The target is the glycine cleavage system H-like protein from Staphylococcus aureus.

Target sequence: MKKLANYLWVEKVGDLYVFSMTPELQDDIGTVGYVEFVSPDEVKVDDEIVSIEASKTVIDVQTPLSGTIIERNTKAEEEPTILNSEKPEENWLFKLDDVDKEAFLALPEA

Starting minibinder sequence: SPAAELAKAERELAQNPVFIETVKEKLAAGKAKLKALGGPDPKLEKRIKYLEQLLVDAKVFQPRLEQAVAEARARQ

In silico complex, binder last:
């Protein structure tokens, strides 16, 4: 099951929730040139997770769900253009644990 | 479609001034942070140079966005 929130794909994989770039976000911001993860591990809805600076847009990506970040795609800080990739193994941003399942189910369907 | 092309062109034109102002704000904040550190920070310096280039490019691109809207309107 895949949801769409805050211009991100949100997908439950096992017990974790994975947040990824969408084609719409990629098209709107352009070529990504700078990425910086800015949050602590424990986050609440609307906290800023990652700052992305790209050729058309500068955006601070906010989480649509509260939880605990257990993994960040820090390779994007060294190779920012992987966030422009169509490959799921490259264009993901972060993974949450401790997410309220009902909050996830309430997100818009993709 | 000609209507969809116009809507896209108008959205991109409308977004560019917002982008320029956002880049200016982040650039000012980055420069202030660098000054406060009191010494070199290569990652921050690289980000500042990138933001400066984004600002230049966005300002240079503004007339092209204006022309794209004018052309799309002419095709309606």
């Amino acid at each position: 099951m895949k949801k769409l929130a805050n211009y991100l794909w949100v997908e439950k994989v096992g017990d974790l929730y994975v947040f990824s770039m969408t084609p719409e976000l990629q098209d709107d911001i352009g070529t990504v040139g700078y990425v910086e993860f800015v949050s602590p591990d424990e986050v609440k809805v609307d906290d800023e997770i990652v700052s992305i600076e790209a050729s058309k847009t500068v955006i601070d990506v906010q989480t649509p769900l509260s939880g605990t970040i257990i993994e960040r795609n820090t390779k994007a800080e060294e190779e920012p253009t992987i966030l422009n990739s169509e490959k799921p193994e490259e264009n993901w941003l972060f993974k949450l644990d401790d997410v309220d399942k009902e909050a996830f189910l309430a997100l818009p369907e993709a | 479609s000609p209507a969809a092309e116009l809507a896209k062109a108008e959205r991109e034109l409308a977004q560019n001034p917002v982008f320029i102002e956002t880049v200016k704000e982040k650039l000012a904040a980055g420069k202030a942070k660098l000054k406060a550190l009191g010494g070199p920070d290569p990652k921050l310096e690289k980000r500042i140079k990138y933001l400066e280039q984004l600002l230049v490019d966005a300002k240079v691109f503004q007339p092209r966005l204006e022309q794209a809207v004018a052309e799309a309107r002419a095709r309606q």

All structures and outcomes here are computational predictions of the binding interface, not measurements.

## Mutant 1

The binder mutation is F to H at position 19, in helix 1. The starting design has no reliable pose, so F19's contacts are unknown. Predicted affinity rises above that of the start, and this mutant becomes the parent sequence. H19 hydrogen-bonds to the backbone of target S55, K56 and V58 and rests against K56 and T57. Its ring nitrogens probably provide an anchor that phenylalanine cannot.

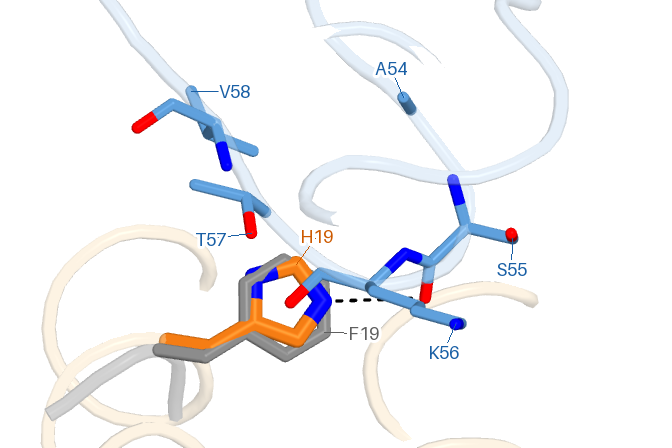
F to H at position 19 beside target S55 to V58, with the old side chain gray, the new one orange and target residues blue. Only one of the repeated predictions is pictured each time, with dashes for its possible hydrogen bonds; the discussion ignores those that don't recur across predictions.

## Mutant 2

Consider K to N at position 43 with R to V at position 47, both in helix 2. K43 has no consistent partner, while R47 lies against target Y34 and forms a salt bridge with E53. Predicted affinity is far lower than the parent sequence's. No dependable pose emerges. Losing the polar link to target E53 may matter, but the mutations are not separated.

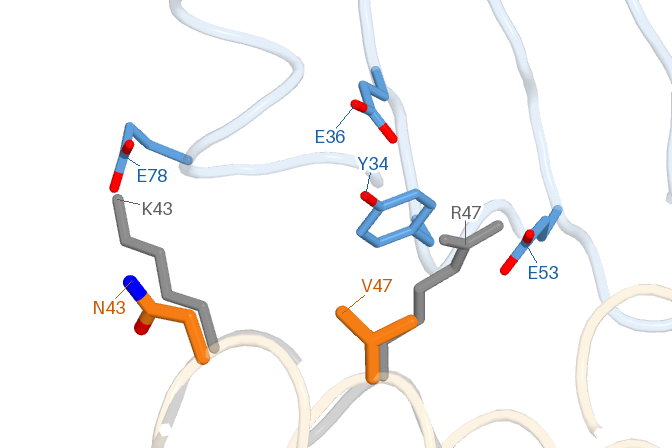
K to N at position 43 and R to V at position 47, overlaid on the earlier pose near target Y34, E36 and E53.

## Mutant 3

K to R at position 8 replaces a helix 1 lysine that pairs with target D27. The mutant is predicted to perform on par with the parent sequence, which is kept. R8 sits near the like-charged target K56 instead, so the salt bridge seems dispensable.

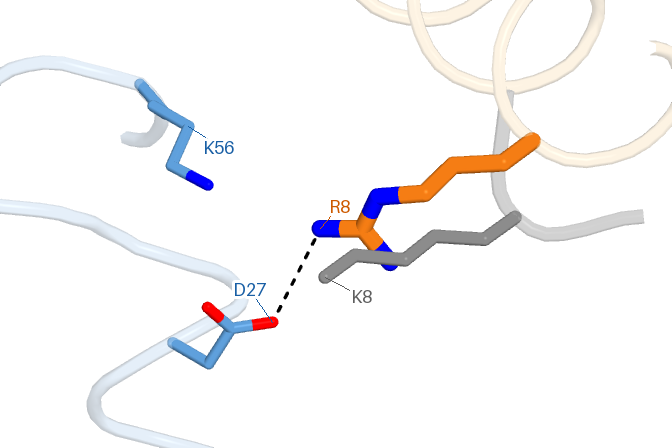
K to R at position 8, with target D27 and K56.

## Mutant 4

Y to K at position 50 alters helix 2, where tyrosine contacts target G33, Y34 and E53 and hydrogen-bonds to the G33 and E53 backbone. Computed affinity falls sharply, and the pose becomes uncertain. A flexible lysine probably cannot replace both the flat ring and the hydroxyl it positions.

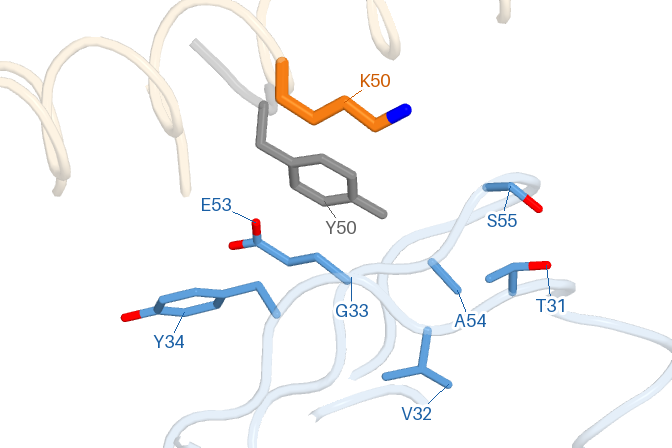
Y to K at position 50, with target G33, Y34 and E53.

## Mutant 5

L to I at position 51 changes a helix 2 residue that only grazes target E53. With isoleucine in place, the binder is predicted to fall far short of the parent sequence, and it has no settled pose. Branching near the backbone may disturb the helix, but so light a contact does not explain the drop.

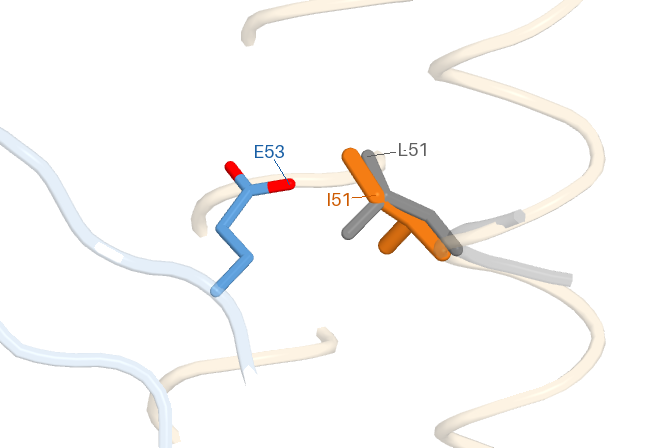
L to I at position 51, with target E53.

## Mutant 6

L to A at position 54 shortens a helix 2 side chain resting on target A54. This is a large setback for predicted binding, leaving no reliable pose. Alanine is probably too short to maintain the hydrophobic contact.

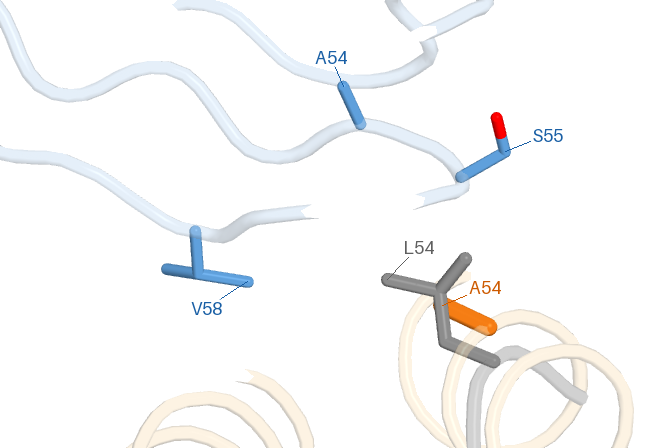
L to A at position 54, overlaid on the earlier pose near target A54, S55 and V58.

## Mutant 7

R to N at position 47 replaces the arginine that touches target Y34 and pairs with E53. Predicted affinity rises far above the parent sequence's, and the mutation is carried forward. N47 still touches target Y34 and hydrogen-bonds to E53, while binder H19 gains packing against target S55. A compact polar residue may let the binder seat better.

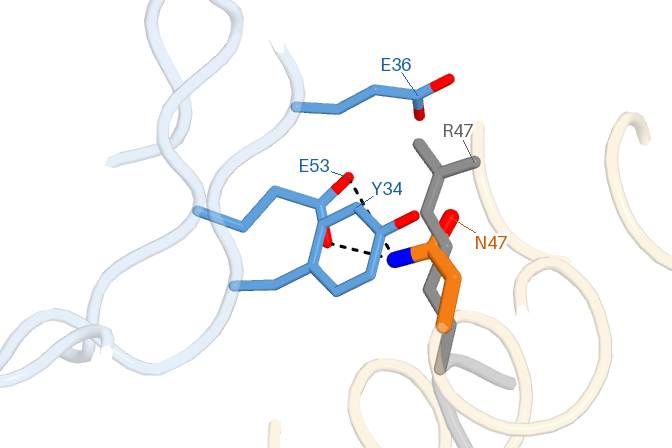
R to N at position 47, with target Y34, E36 and E53.

## Mutant 8

Consider K to E at position 26, in helix 1, with L to G at position 51. K26 leans on target V58, and L51 on target E53. Modelled affinity is greatly lowered, and the binder cannot be placed with confidence. Glutamate may be repelled by this acidic surface, and glycine may loosen the helix. Either could be responsible.

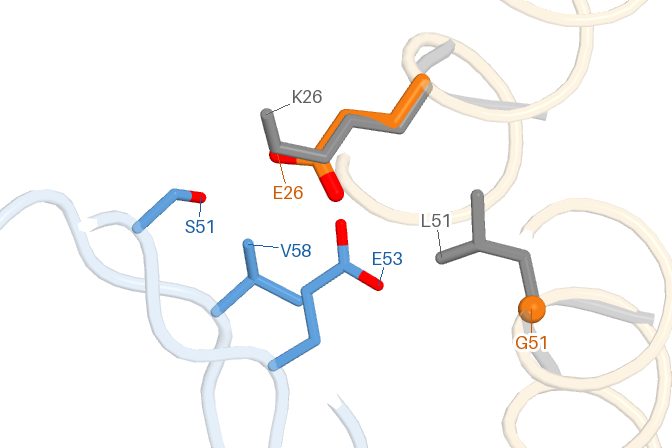
K to E at position 26 and L to G at position 51, overlaid on the earlier pose near target E53 and V58.

## Mutant 9

A to E at position 4 changes a helix 1 residue with no lasting target contact. The mutant is expected to perform about as well as the parent sequence, which stays. E4 finds no partner either, suggesting that it lies outside the interface.

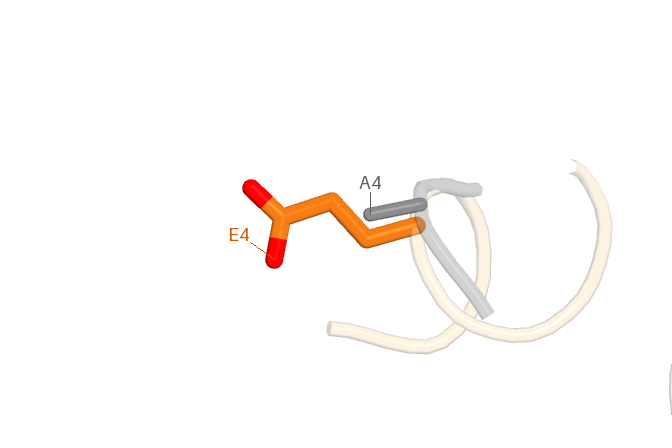
A to E at position 4, with no target residue close enough to draw.

## Mutant 10

The binder takes K to F at position 43 and N to W at position 47. In the parent sequence, K43 forms salt bridges with target E36 and E77, and N47 engages target Y34 and E53. Predicted affinity falls. The binder adopts a different pose, with F43 unengaged and W47 against target L16 and D97. Lost charge, added bulk or both may disfavor the original placement.

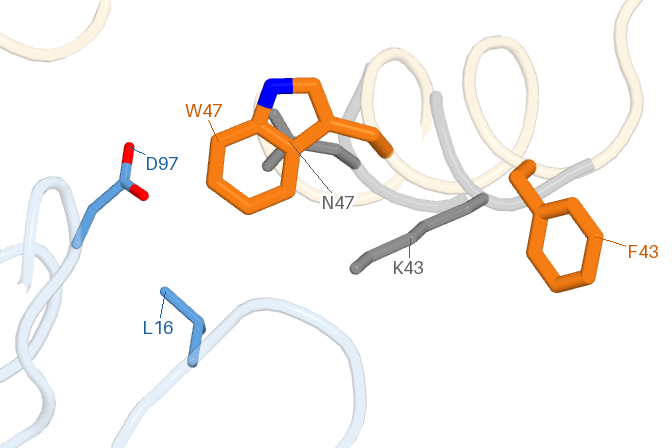
K to F at position 43 and N to W at position 47, with the old binder overlaid on the new pose and target L16 and D97 drawn.

## Mutant 11

R to K at position 11, in helix 1, comes with K to Y at position 46, in helix 2. R11 has no stable contact, and K46 just brushes target E77. With both in place, the binder is predicted to outbind the parent sequence and replaces it. K11 forms a salt bridge with target D28, and Y46 lies against target Y34. Binder Q15, K43 and Y50 gain interactions with target T57, Y34 and G33, respectively, while binder L54 leaves target S55. Charge pairing and aromatic packing could both contribute.

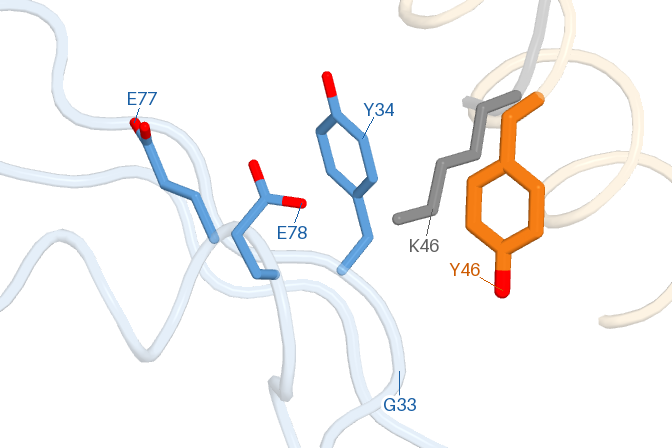
K to Y at position 46, with target Y34 and E77.

## Mutant 12

K to H at position 11 is paired with F to R at position 61, in helix 2. K11 bridges to target D28, while F61 has no regular partner. Together they improve predicted binding, and both are kept. H11 and binder Q15 now hydrogen-bond to target D28, and R61 to the backbone of target S55. The wider polar network plausibly helps, though neither mutation is tested alone.

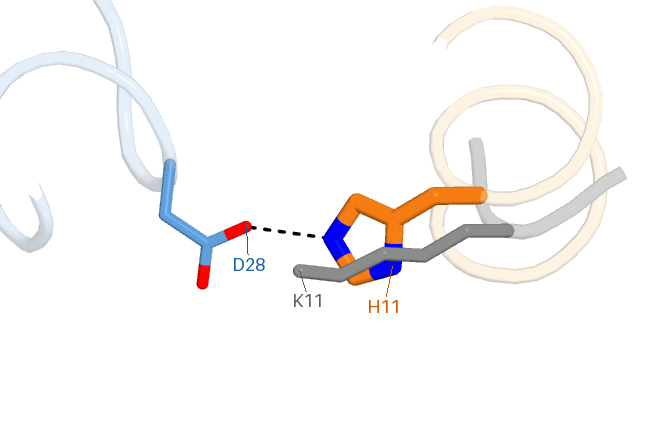
K to H at position 11, with target D28.

## Mutant 13

N to W at position 47, now by itself, replaces the asparagine beside target Y34 and E53. Predicted affinity sinks far below the parent sequence's. W47 touches both residues and keeps the hydrogen bond to target E53, which loses contact with binder L51 but pairs with binder K26. The contacts alone hardly explain the loss, although the large ring may crowd the site.

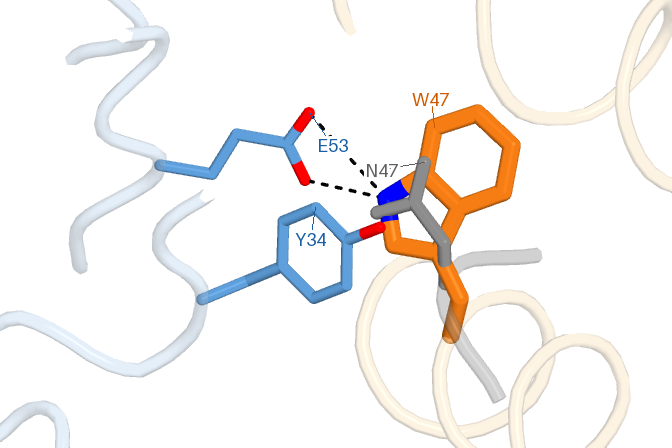
N to W at position 47, with target Y34 and E53.

## Mutant 14

Consider K to N at position 26, where lysine lies along target V58 and forms a salt bridge with D60. Computed affinity is much lower, with no trustworthy pose. Asparagine probably lacks the reach and charge to serve both partners.

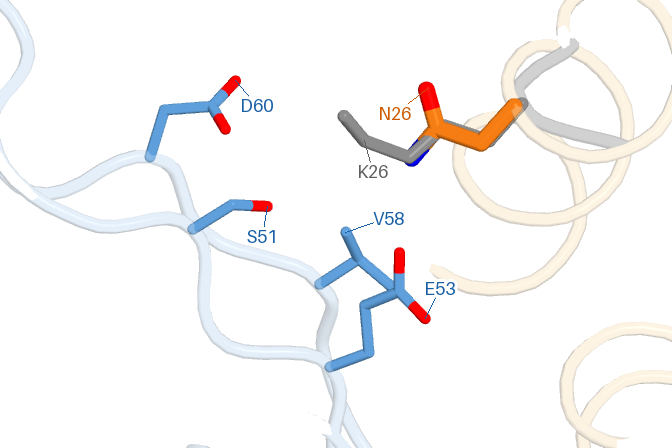
K to N at position 26, overlaid on the earlier pose near target V58 and D60.

## Mutant 15

Q to E at position 15 accompanies H to R at position 19, both in helix 1. Q15 hydrogen-bonds to target D28 and T57, and H19 contacts target S55 to T57. The mutant is predicted to perform far worse than the parent sequence. E15 disengages, and R19 bonds to the backbone of target D28 but approaches the positive K56. Binder H11 and Y50 each lose a hydrogen bond, despite new contacts from binder K26 and L54. Charge repulsion at either mutated position is a plausible cause.

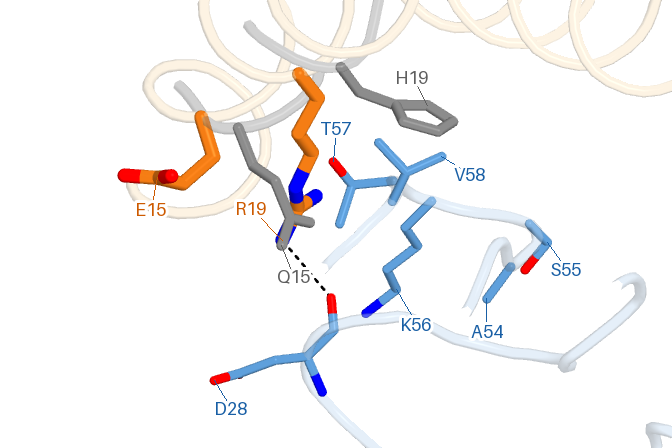
Q to E at position 15 and H to R at position 19, with target D28, K56 and T57.

## Mutant 16

The binder takes T to R at position 22, in helix 1, and N to R at position 47. T22 touches target V58, and N47 target Y34 and E53. Modelled affinity falls. R22 keeps the contact with target V58, and R47 forms salt bridges with target E36 and E53. These contacts do not explain the decline, but it fits the earlier preference for asparagine at 47. R22 may also contribute.

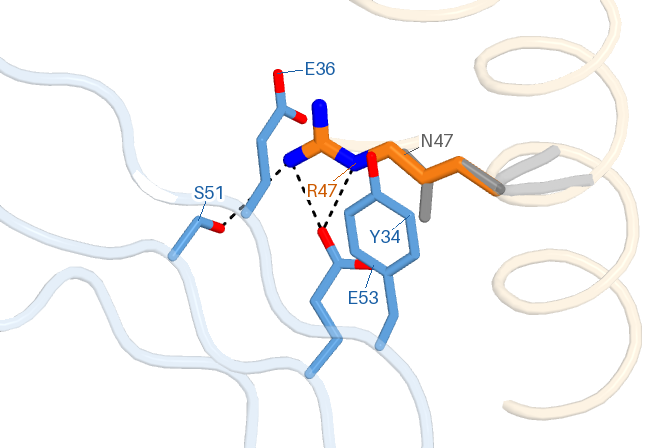
N to R at position 47, with target Y34, E36 and E53.

## Mutant 17

Y to Q at position 50 replaces the ring set against target G33, Y34 and E53. With glutamine in place, the binder is predicted to underperform the parent sequence by a wide margin. Q50 holds no contact, the pose shifts, and binder E12 and Q15 lose links to target K56, T57 and the D28 backbone. As with lysine, polarity without the ring seems insufficient.

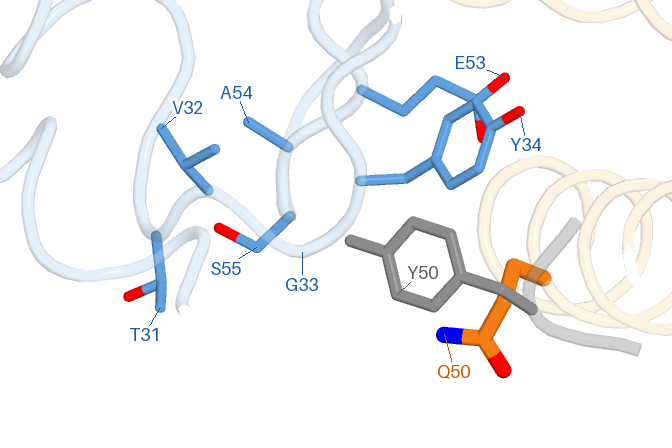
Y to Q at position 50, with target G33, Y34 and E53.

## Final design

Mutant 12 ranks best, with predicted binding far better than the start. It carries H11, H19, Y46, N47 and R61.

Final sequence: SPAAELAKAEHELAQNPVHIETVKEKLAAGKAKLKALGGPDPKLEYNIKYLEQLLVDAKVRQPRLEQAVAEARARQ

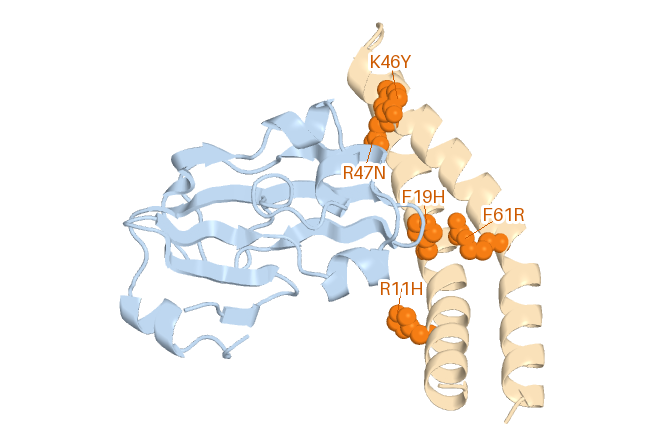
The final complex, with the target pale blue, the binder pale orange and side chains that differ from the start as orange spheres.

On binder helix 1, the predictions favor histidine at 19 against the target's S55 to T57 stretch, hydrogen-bonding side chains at 11 and 15 near target D28, and a long, positive lysine at 26 for target V58 and D60.

On helix 2, they favor tyrosine at 50 against target G33, Y34 and E53, a compact polar asparagine at 47, and leucines at 51 and 54. Binder Y46 and R61 are supported only as parts of paired mutations, while positions 4 and 8 tolerate the substitutions tried.

The predictions disfavor bulk at 47, loss of the ring at 50, isoleucine at 51, shorter side chains at 26 or 54, and glutamate at 15 combined with arginine at 19. Although this target surface is acidic, they appear to reward close fit and well-placed hydrogen bonds more than extra salt bridges.